A minibinder against a flavin reductase like domain-containing protein

The target, a flavin reductase like domain-containing protein from Alphaproteobacteria: MTATQAQQNTQAAEQEQTEAAKKDSFRLALRRMASSVSIISAADGQTRAGMTASSVTSLSFDPLSLLVCIHRESRFYEIVSQQDTFCINLLDQDQAEISDKFSRPTAEDNLFDNGNWQWHDGLPYLKGAQANLFLDIKDRHTFGTHSIVIGEVNDVFYADQVSPLIYLDGSYMNTGMNTGS

The starting binder, of 65 residues: MTPKEAAKKYSEELNKLPLSDPVEFDATGFSDEEIKELKRLFAKKNIEASLDDDGTMMLIFPQFI

Predicted structure:
């Protein structure tokens, strides 16, 4: 192996480590970001769709709005891209199992058949959630593999007690706070 | 191995792990068009796929890092 060949091999290896290291650093940085866990839900008539999301962010009070980031090639986006509305269901601390189910759906899963899903204004919403935000889609903005879907609030349900499902550092957690005491 | 076969195999591997754990596999044998197909197939399963310059593909559930 010539010196030039050895130099090329070393440079390629260092470049690969740098890209892998940056990706690992990004993952580690994101593990420090606590996220509330939601199910985003939509319908096309009788066909219900949903997926777990942690990219829900309030946007403004004028108008009352939120956004969520959705992979453009996801099954959920196939539905929601054709719709004018969707629902954000902020999960309760006791709803981690629902979060897992909507993260890893199979064709055989009856995601919406467990009796916890109801209908409001043509949208499926999760009973027992911390909140249900019914949104009119007002804008979509694409970047890379994802679309930012911006919705204006049409209606809101919320629970009496604040007890959200949180995801932090690879684990579900709850706040450990009892606001009713 | 076809994109469809790989998507099935590696999505099954990912689904056996904790939600926060990635799967990596060697994708150097796939053409650019096949890589696009792989990424599309994974996205249907709520899996994000990212290709490194060395041809390694990393799979994650992006909401569970």
């Amino acid at each position: 192996m010539t010196a030039t060949q050895a130099q090329q091999n070393t440079q390629a290896a260092e470049q690969e480590q740098t890209e892998a290291a940056k990706k690992d650093s990004f993952r580690l940085a994101l593990r420090r970001m606590a996220s509330s866990v939601s199910i985003i839900s939509a319908a096309d008539g009788q066909t219900r769709a949903g997926m777990t999301a942690s990219s829900v962010t309030s946007l403004s009070f004028d108008p009352l709005s939120l956004l969520v980031c959705i992979h453009r090639e996801s099954r959920f986006y196939e539905i929601v891209s054709q719709q004018d509305t969707f629902c954000i269901n902020l999960l309760d601390q006791d709803q981690a199992e629902i979060s897992d189910k909507f993260s890893r759906p199979t064709a055989e899963d009856n995601l919406f058949d467990n009796g916890n899903w109801q209908w409001h204004d043509g949208l499926p919403y999760l009973k027992g959630a911390q909140a249900n935000l019914f949104l009119d889609i007002k804008d979509r903005h694409t970047f890379g593999t994802h679309s930012i879907v911006i919705g204006e609030v049409n209606d809101v349900f919320y629970a009496d007690q604040v007890s959200p499902l949180i995801y932090l550092d690879g684990s579900y957690m709850n706040t450990g706070m009892n606001t009713g005491s | 191995m076809t994109p469809k076969e790989a998507a099935k195999k590696y999505s099954e591997e990912l689904n056996k792990l904790p939600l926060s754990d990635p799967v990596e596999f060697d994708a150097t044998g796939f053409s650019d068009e096949e890589i696009k197909e792989l990424k599309r197939l994974f996205a249907k399963k709520n899996i994000e796929a990212s290709l490194d310059d060395d041809g390694t593909m990393m799979l994650i559930f992006p909401q569970f890092i």

The target site includes a helix bearing Lys23, Arg27 and Arg31, a stretch from His71 to Glu78, a loop carrying Arg104, and the strand residues Met51, Thr52 and Tyr167. All structures and outcomes here are computed, not measured. Each trial changes the template, meaning the best binder so far.

Trial 1. The changes p.Asn15Met/p.Ser20Met replace residues whose backbones hydrogen-bond to target Arg104 and Arg27, respectively. The pair is disfavored by the calculation. No reliable complex emerges, so neither methionine can be singled out.

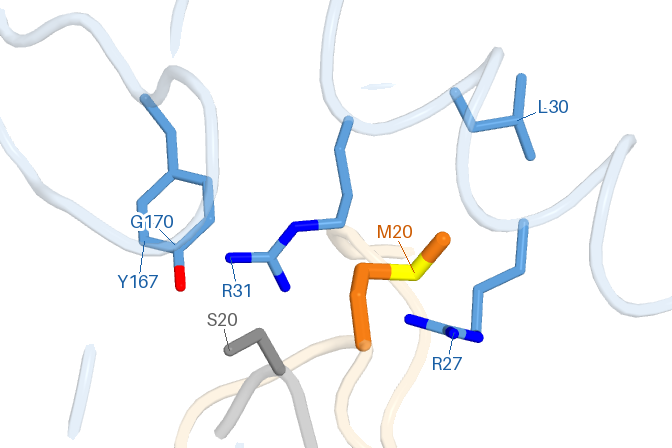
Binder p.Ser20Met (old side chain gray, new orange) with target Arg27, Arg31 and Tyr167 (blue). The close-ups each come from a single predicted structure, whose polar contacts are dashed; the text counts only contacts that most of the models share.

Trial 2. In p.Asn15Thr/p.Asp52Asn, the same first-helix neighbor of target Arg104 changes along with a second-strand aspartate salt-bridged to target Lys23. The variant is inferior by the score. Its placement is too uncertain to reveal why.

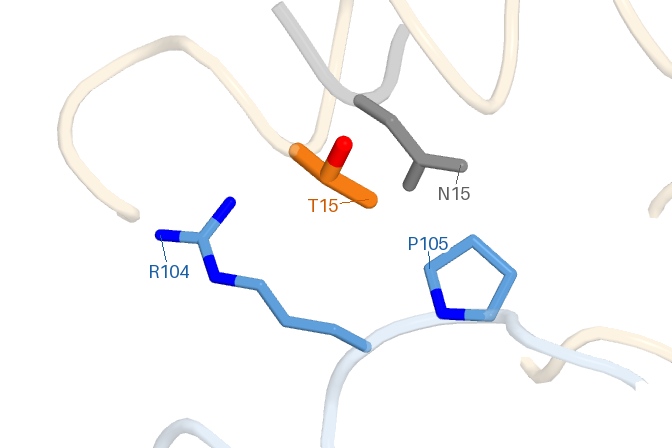
Binder p.Asn15Thr with target Arg104 and Pro105.

Trial 3. Alone, p.Asp52Ser alters that partner of target Lys23. It is expected to reduce affinity. The model gives no dependable pose, but serine may be too short to engage the lysine.

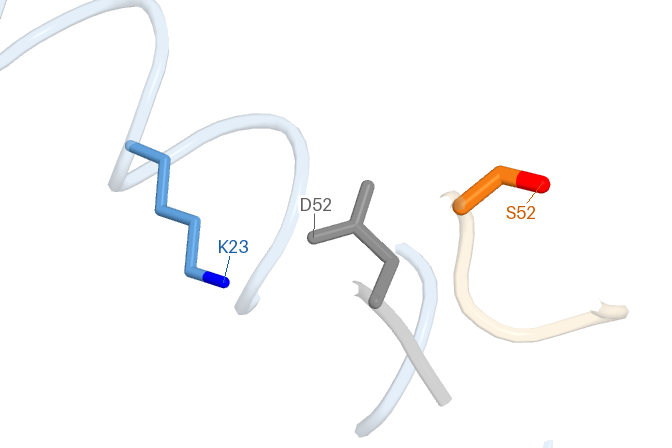
Binder p.Asp52Ser with target Lys23.

Trial 4. The change p.Pro62Leu replaces a proline near the C-terminus that has no consistent target contact. It is predicted to be beneficial and enters the template. Leucine rests against target Met51 and His71, while binder Asp21 gains a salt bridge to target Arg31. The longer aliphatic side chain probably buries surface that proline leaves uncovered.

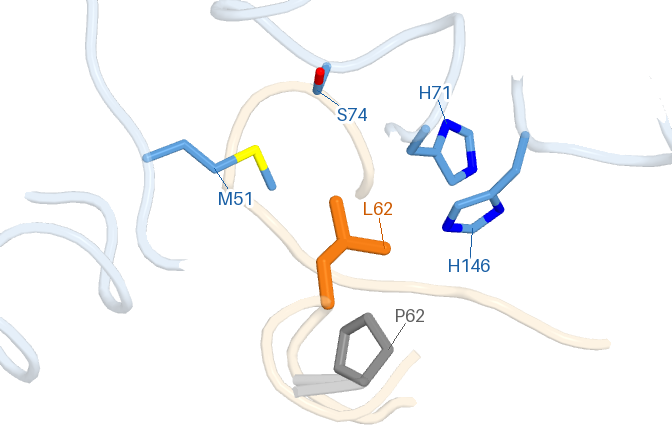
Binder p.Pro62Leu with target Met51, His71 and His146.

Trial 5. Of the residues changed by p.Pro18Asp/p.Ala49Gly/p.Asp52Asn, Pro18 grazes target Arg104, Ala49 has no steady partner, and Asp52 pairs with target Lys23. The combination is favored by the calculation and becomes the template. Asp18 only skims the target and Gly49 remains unengaged, while Asn52 hydrogen-bonds to the lysine. A charge at 52 thus seems dispensable here, although no single change can take the credit.

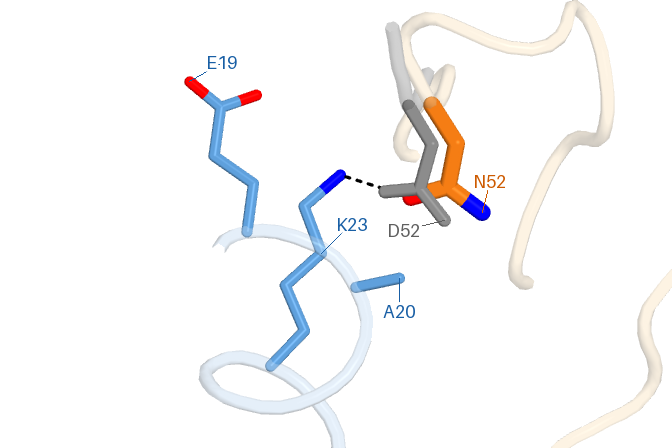
Binder p.Asp52Asn with target Glu19, Ala20 and Lys23.

Trial 6. The changes p.Lys16Glu/p.Phe64Trp affect a helical lysine brushing target Arg104 and a tail phenylalanine lying against target Arg27, Leu30 and Arg31. They are predicted to be deleterious. Tryptophan keeps the leucine contact but trades the arginines for target Tyr167, and binder Glu48 loses its hydrogen bond to target Thr145. The larger ring may fit less well, though the still peripheral Glu16 could contribute.

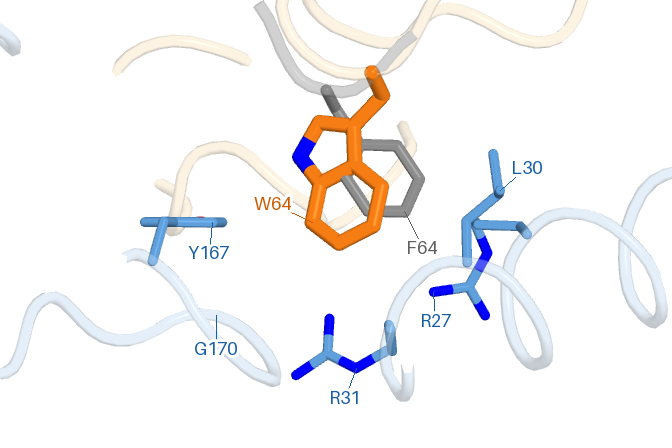
Binder p.Phe64Trp with target Arg27, Leu30, Arg31 and Tyr167.

Trial 7. Before p.Ser20Val/p.Ala43Tyr/p.Lys44Glu, the serine side chain hydrogen-bonds to target Arg31, the alanine meets target His71 and Glu73, and the lysine pairs with target Glu78. The set is strongly disfavored by the calculation. No trustworthy pose results; the missing hydroxyl, added bulk and reversed charge are all plausible causes.

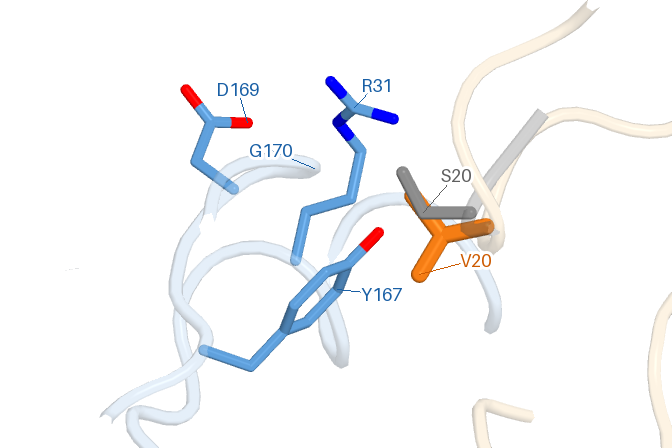
Binder p.Ser20Val with target Arg31, Tyr167 and Asp169.

Trial 8. The changes p.Asn46Tyr/p.Asp54Tyr/p.Gln63Val all fall in loops. Asn46 hydrogen-bonds to the backbone of target Phe102, Asp54 grazes target Glu16, and Gln63 bonds to target Ser54 and Ser103. The variant is far inferior by the score. It cannot be placed reliably, so loss of the amide hydrogen bonds is only a possible explanation.

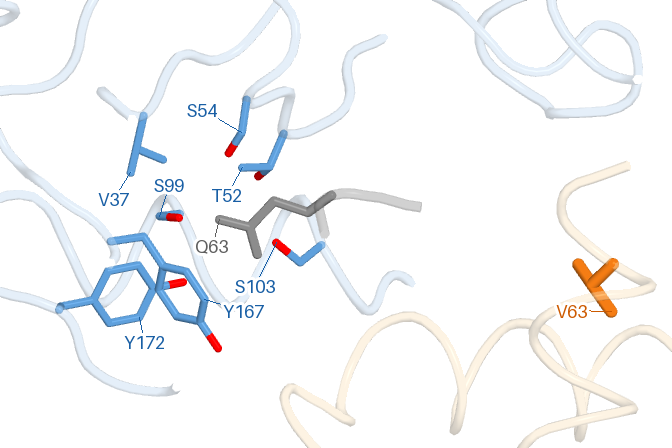
Binder p.Gln63Val, laid onto the template's pose, with target Thr52, Ser54 and Ser103.

Trial 9. In p.Asp18Asn/p.Ala43Ile/p.Leu62Lys, a peripheral aspartate changes along with the alanine and leucine that both touch target His71. These changes are expected to reduce affinity greatly. Ile43 retains alanine's partners, but Lys62 leaves target Met51 and His71 and scarcely reaches His146. A charged side chain probably suits this patch poorly, though the other changes may share the blame.

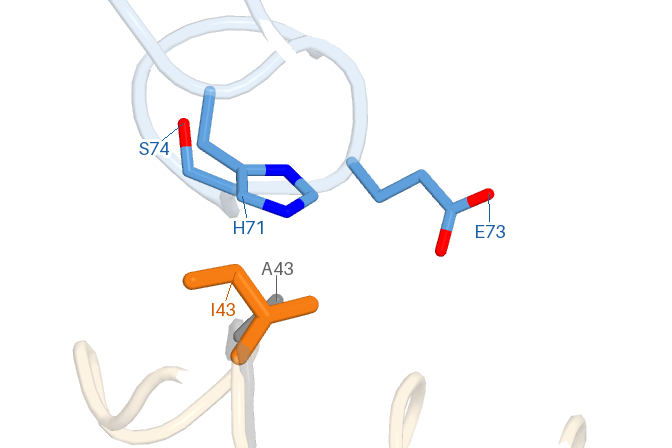
Binder p.Ala43Ile with target His71, Glu73 and Ser74.

Trial 10. The pair p.Glu24Arg/p.Arg40Val replaces an unengaged first-strand glutamate and a second-helix arginine lying against target Glu73. Superior by the score, it joins the template. Arg24 forms a salt bridge with target Asp24, despite the like charge of target Arg27 nearby, and Val40 preserves the packing. The new ion pair may explain the gain, but it is not tested alone.

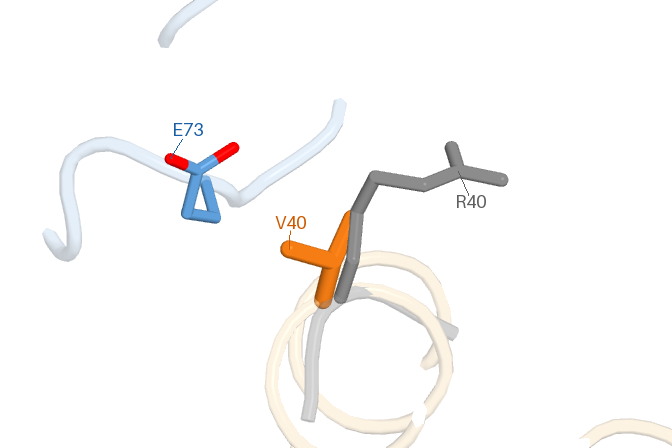
Binder p.Arg40Val with target Glu73.

Trial 11. The changes p.Leu17Phe/p.Ile60Met involve a loop leucine whose backbone bonds to target Arg104 and a third-strand isoleucine touching target Arg27. They are predicted to be strongly deleterious. Both contacts persist, but binder Asp18 loses the salt bridge to target Arg31 that it makes in the current template, and Leu19 loses its backbone bond to target Tyr167. Disturbance of this loop may be the cost.

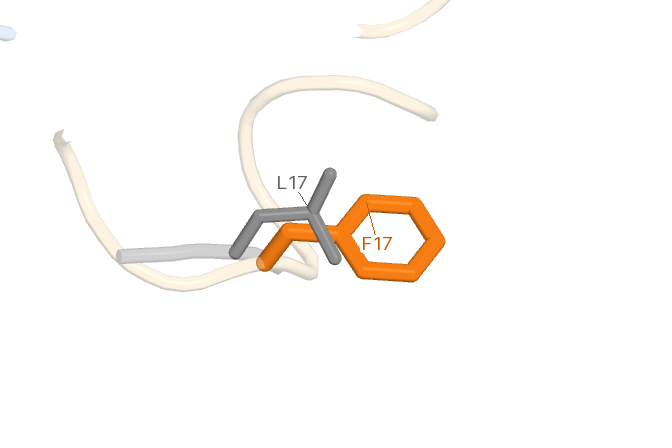
Binder p.Leu17Phe, with no target residue near enough to draw.

Trial 12. With p.Pro22Val/p.Lys44Tyr, a loop proline against target Arg27 changes alongside the lysine that engages target Glu73, Arg75 and Glu78. The variant is disfavored by the calculation. Valine keeps proline's contact, whereas tyrosine offers target Glu78 a hydrogen bond in place of a salt bridge. Losing a positive charge between acidic residues is a likely penalty.

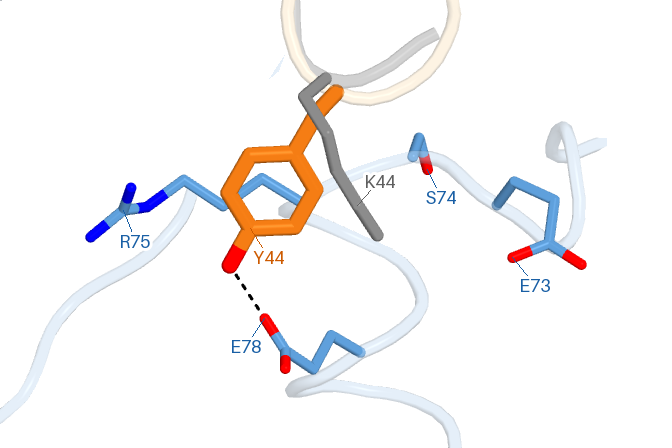
Binder p.Lys44Tyr with target Glu73, Arg75 and Glu78.

Trial 13. The changes p.Pro22Val/p.Phe61Val/p.Leu62Val replace residues resting on target Arg27, Arg104 and the Met51–His71 patch, respectively. They are expected to reduce affinity. Val22 holds its contact, but Val61 only brushes the target and Val62 no longer reaches target His71. Valine may be too small at the latter positions.

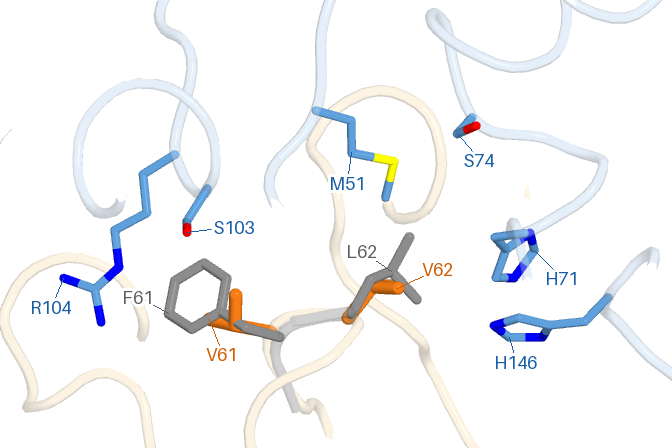
Binder p.Phe61Val/p.Leu62Val with target Met51, His71 and Arg104.

Trial 14. In p.Asp21Gln/p.Ala43Leu, the loop aspartate paired with target Arg31 changes together with the alanine facing target His71 and Glu73. The result is far inferior by the score. Gln21 loses the salt bridge, and although Leu43 keeps its neighbors, binder Val40 and Lys44 lose contact with target Glu73. Both lost charge and crowding could contribute.

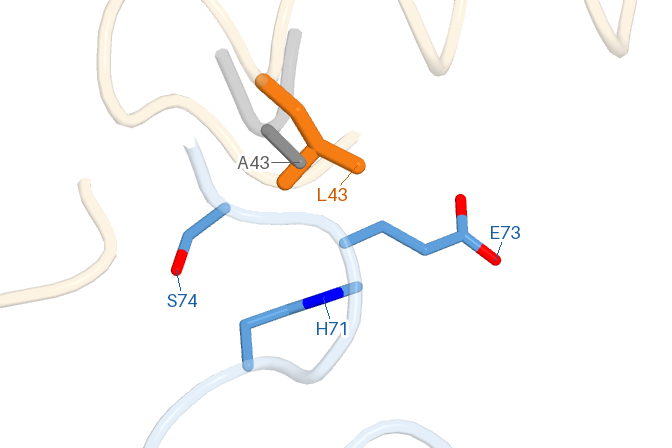
Binder p.Ala43Leu with target His71, Glu73 and Ser74.

Trial 15. The pair p.Asp21Asn/p.Phe61Asp alters the same partner of target Arg31 and the ring lying on target Arg104. It is strongly disfavored by the calculation. Asn21 has no stable contact. Asp61 forms a salt bridge with target Arg104, but that arginine loses its bonds to the backbones of binder Asn15 and Leu17. The new ion pair apparently cannot offset these losses.

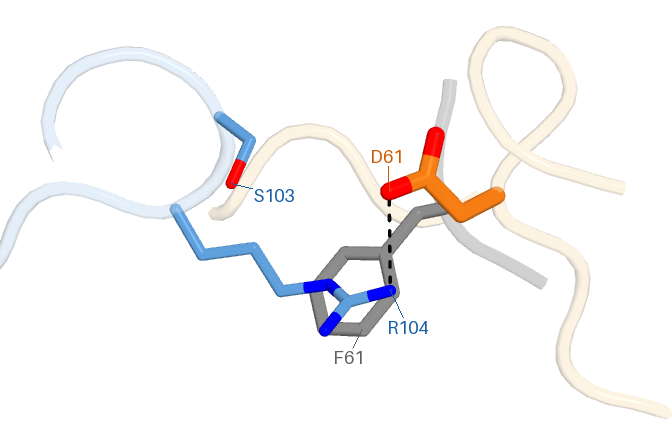
Binder p.Phe61Asp with target Ser103 and Arg104.

Trial 16. The change p.Asp53Asn neutralizes a loop residue that touches target Glu16 and lies near the like charge of target Glu19. It is predicted to be neutral, and the template stays. Asparagine adds a hydrogen bond to that Glu19, while binder Gln63 loses one to target Tyr172; the effects may cancel.

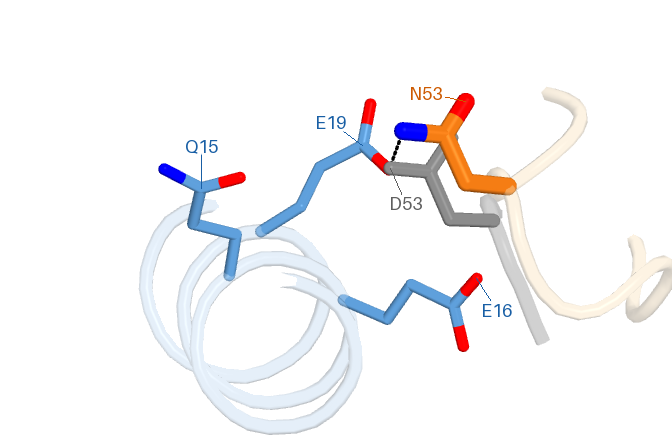
Binder p.Asp53Asn with target Gln15, Glu16 and Glu19.

Trial 17. The changes p.Lys44Tyr/p.Gln63Met replace the partner of target Glu78 and a glutamine hydrogen-bonded to target Ser54, Ser103 and Tyr172. They are expected to reduce affinity sharply. The binder shifts, with Tyr44 lying along target Ser74, Arg75 and Glu78, and Met63 touching target His71. Since trial 12 fares less badly with the same tyrosine, losing glutamine's polar network probably adds to the damage.

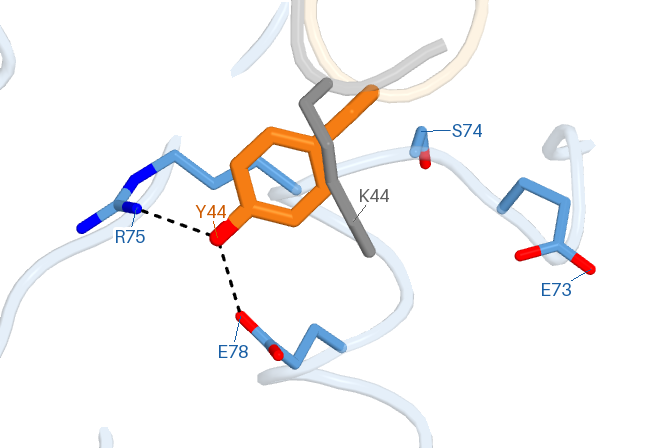
Binder p.Lys44Tyr with target Glu73, Ser74, Arg75 and Glu78.

Trial 18. On its own, p.Ala43Ile changes the second-helix alanine set against target His71 and Glu73. It is predicted to be strongly deleterious. Isoleucine additionally reaches target Ser74, but binder Asp18 and Leu19 lose their bonds to target Arg31 and Tyr167. Extra bulk may unseat other parts of the interface, consistent with the outcome of every variant that enlarges this position.

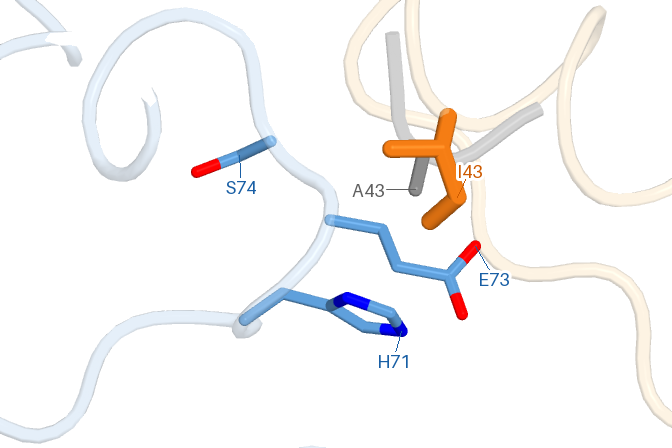
Binder p.Ala43Ile with target His71, Glu73 and Ser74.

The best design is the template from trial 10, carrying p.Pro18Asp/p.Glu24Arg/p.Arg40Val/p.Ala49Gly/p.Asp52Asn/p.Pro62Leu. By the score it is far superior to the start.

Its sequence: MTPKEAAKKYSEELNKLDLSDPVRFDATGFSDEEIKELKVLFAKKNIEGSLNDDGTMMLIFLQFI

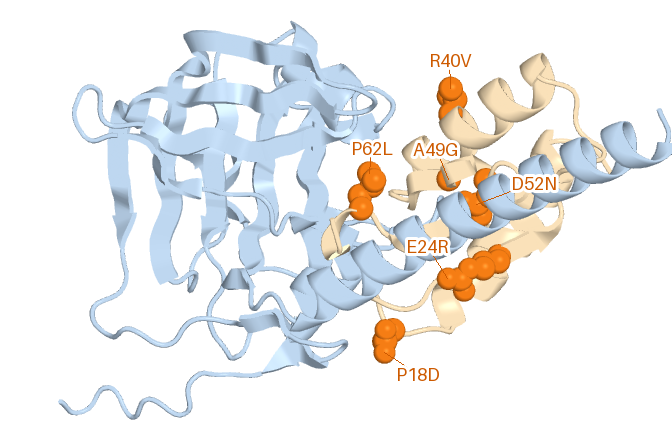
The final complex, with the target pale blue, the binder pale orange and the changed side chains as orange spheres.

The predictions favor a binder whose C-terminal segment combines packing with hydrogen bonds. The clearest evidence supports leucine at 62, against target Met51 and His71. Combined changes also point to phenylalanine at 61 and 64, against the target's arginines, and glutamine at 63. On the second helix, the preference is for a small residue at 43 and lysine at 44, opposite target Glu78.

The favored design also surrounds target Arg31 with Asp18, Ser20 and Asp21, holds target Arg104 through the backbone at 15 and 17, and offers Arg24 to target Asp24 and Asn52 to target Lys23. The predictions argue most directly against bulk at 43 and serine at 52. More tentatively, they disfavor lysine or valine at 62, loss of charge at 21 or 44, and new contacts that displace the loop at 17–21.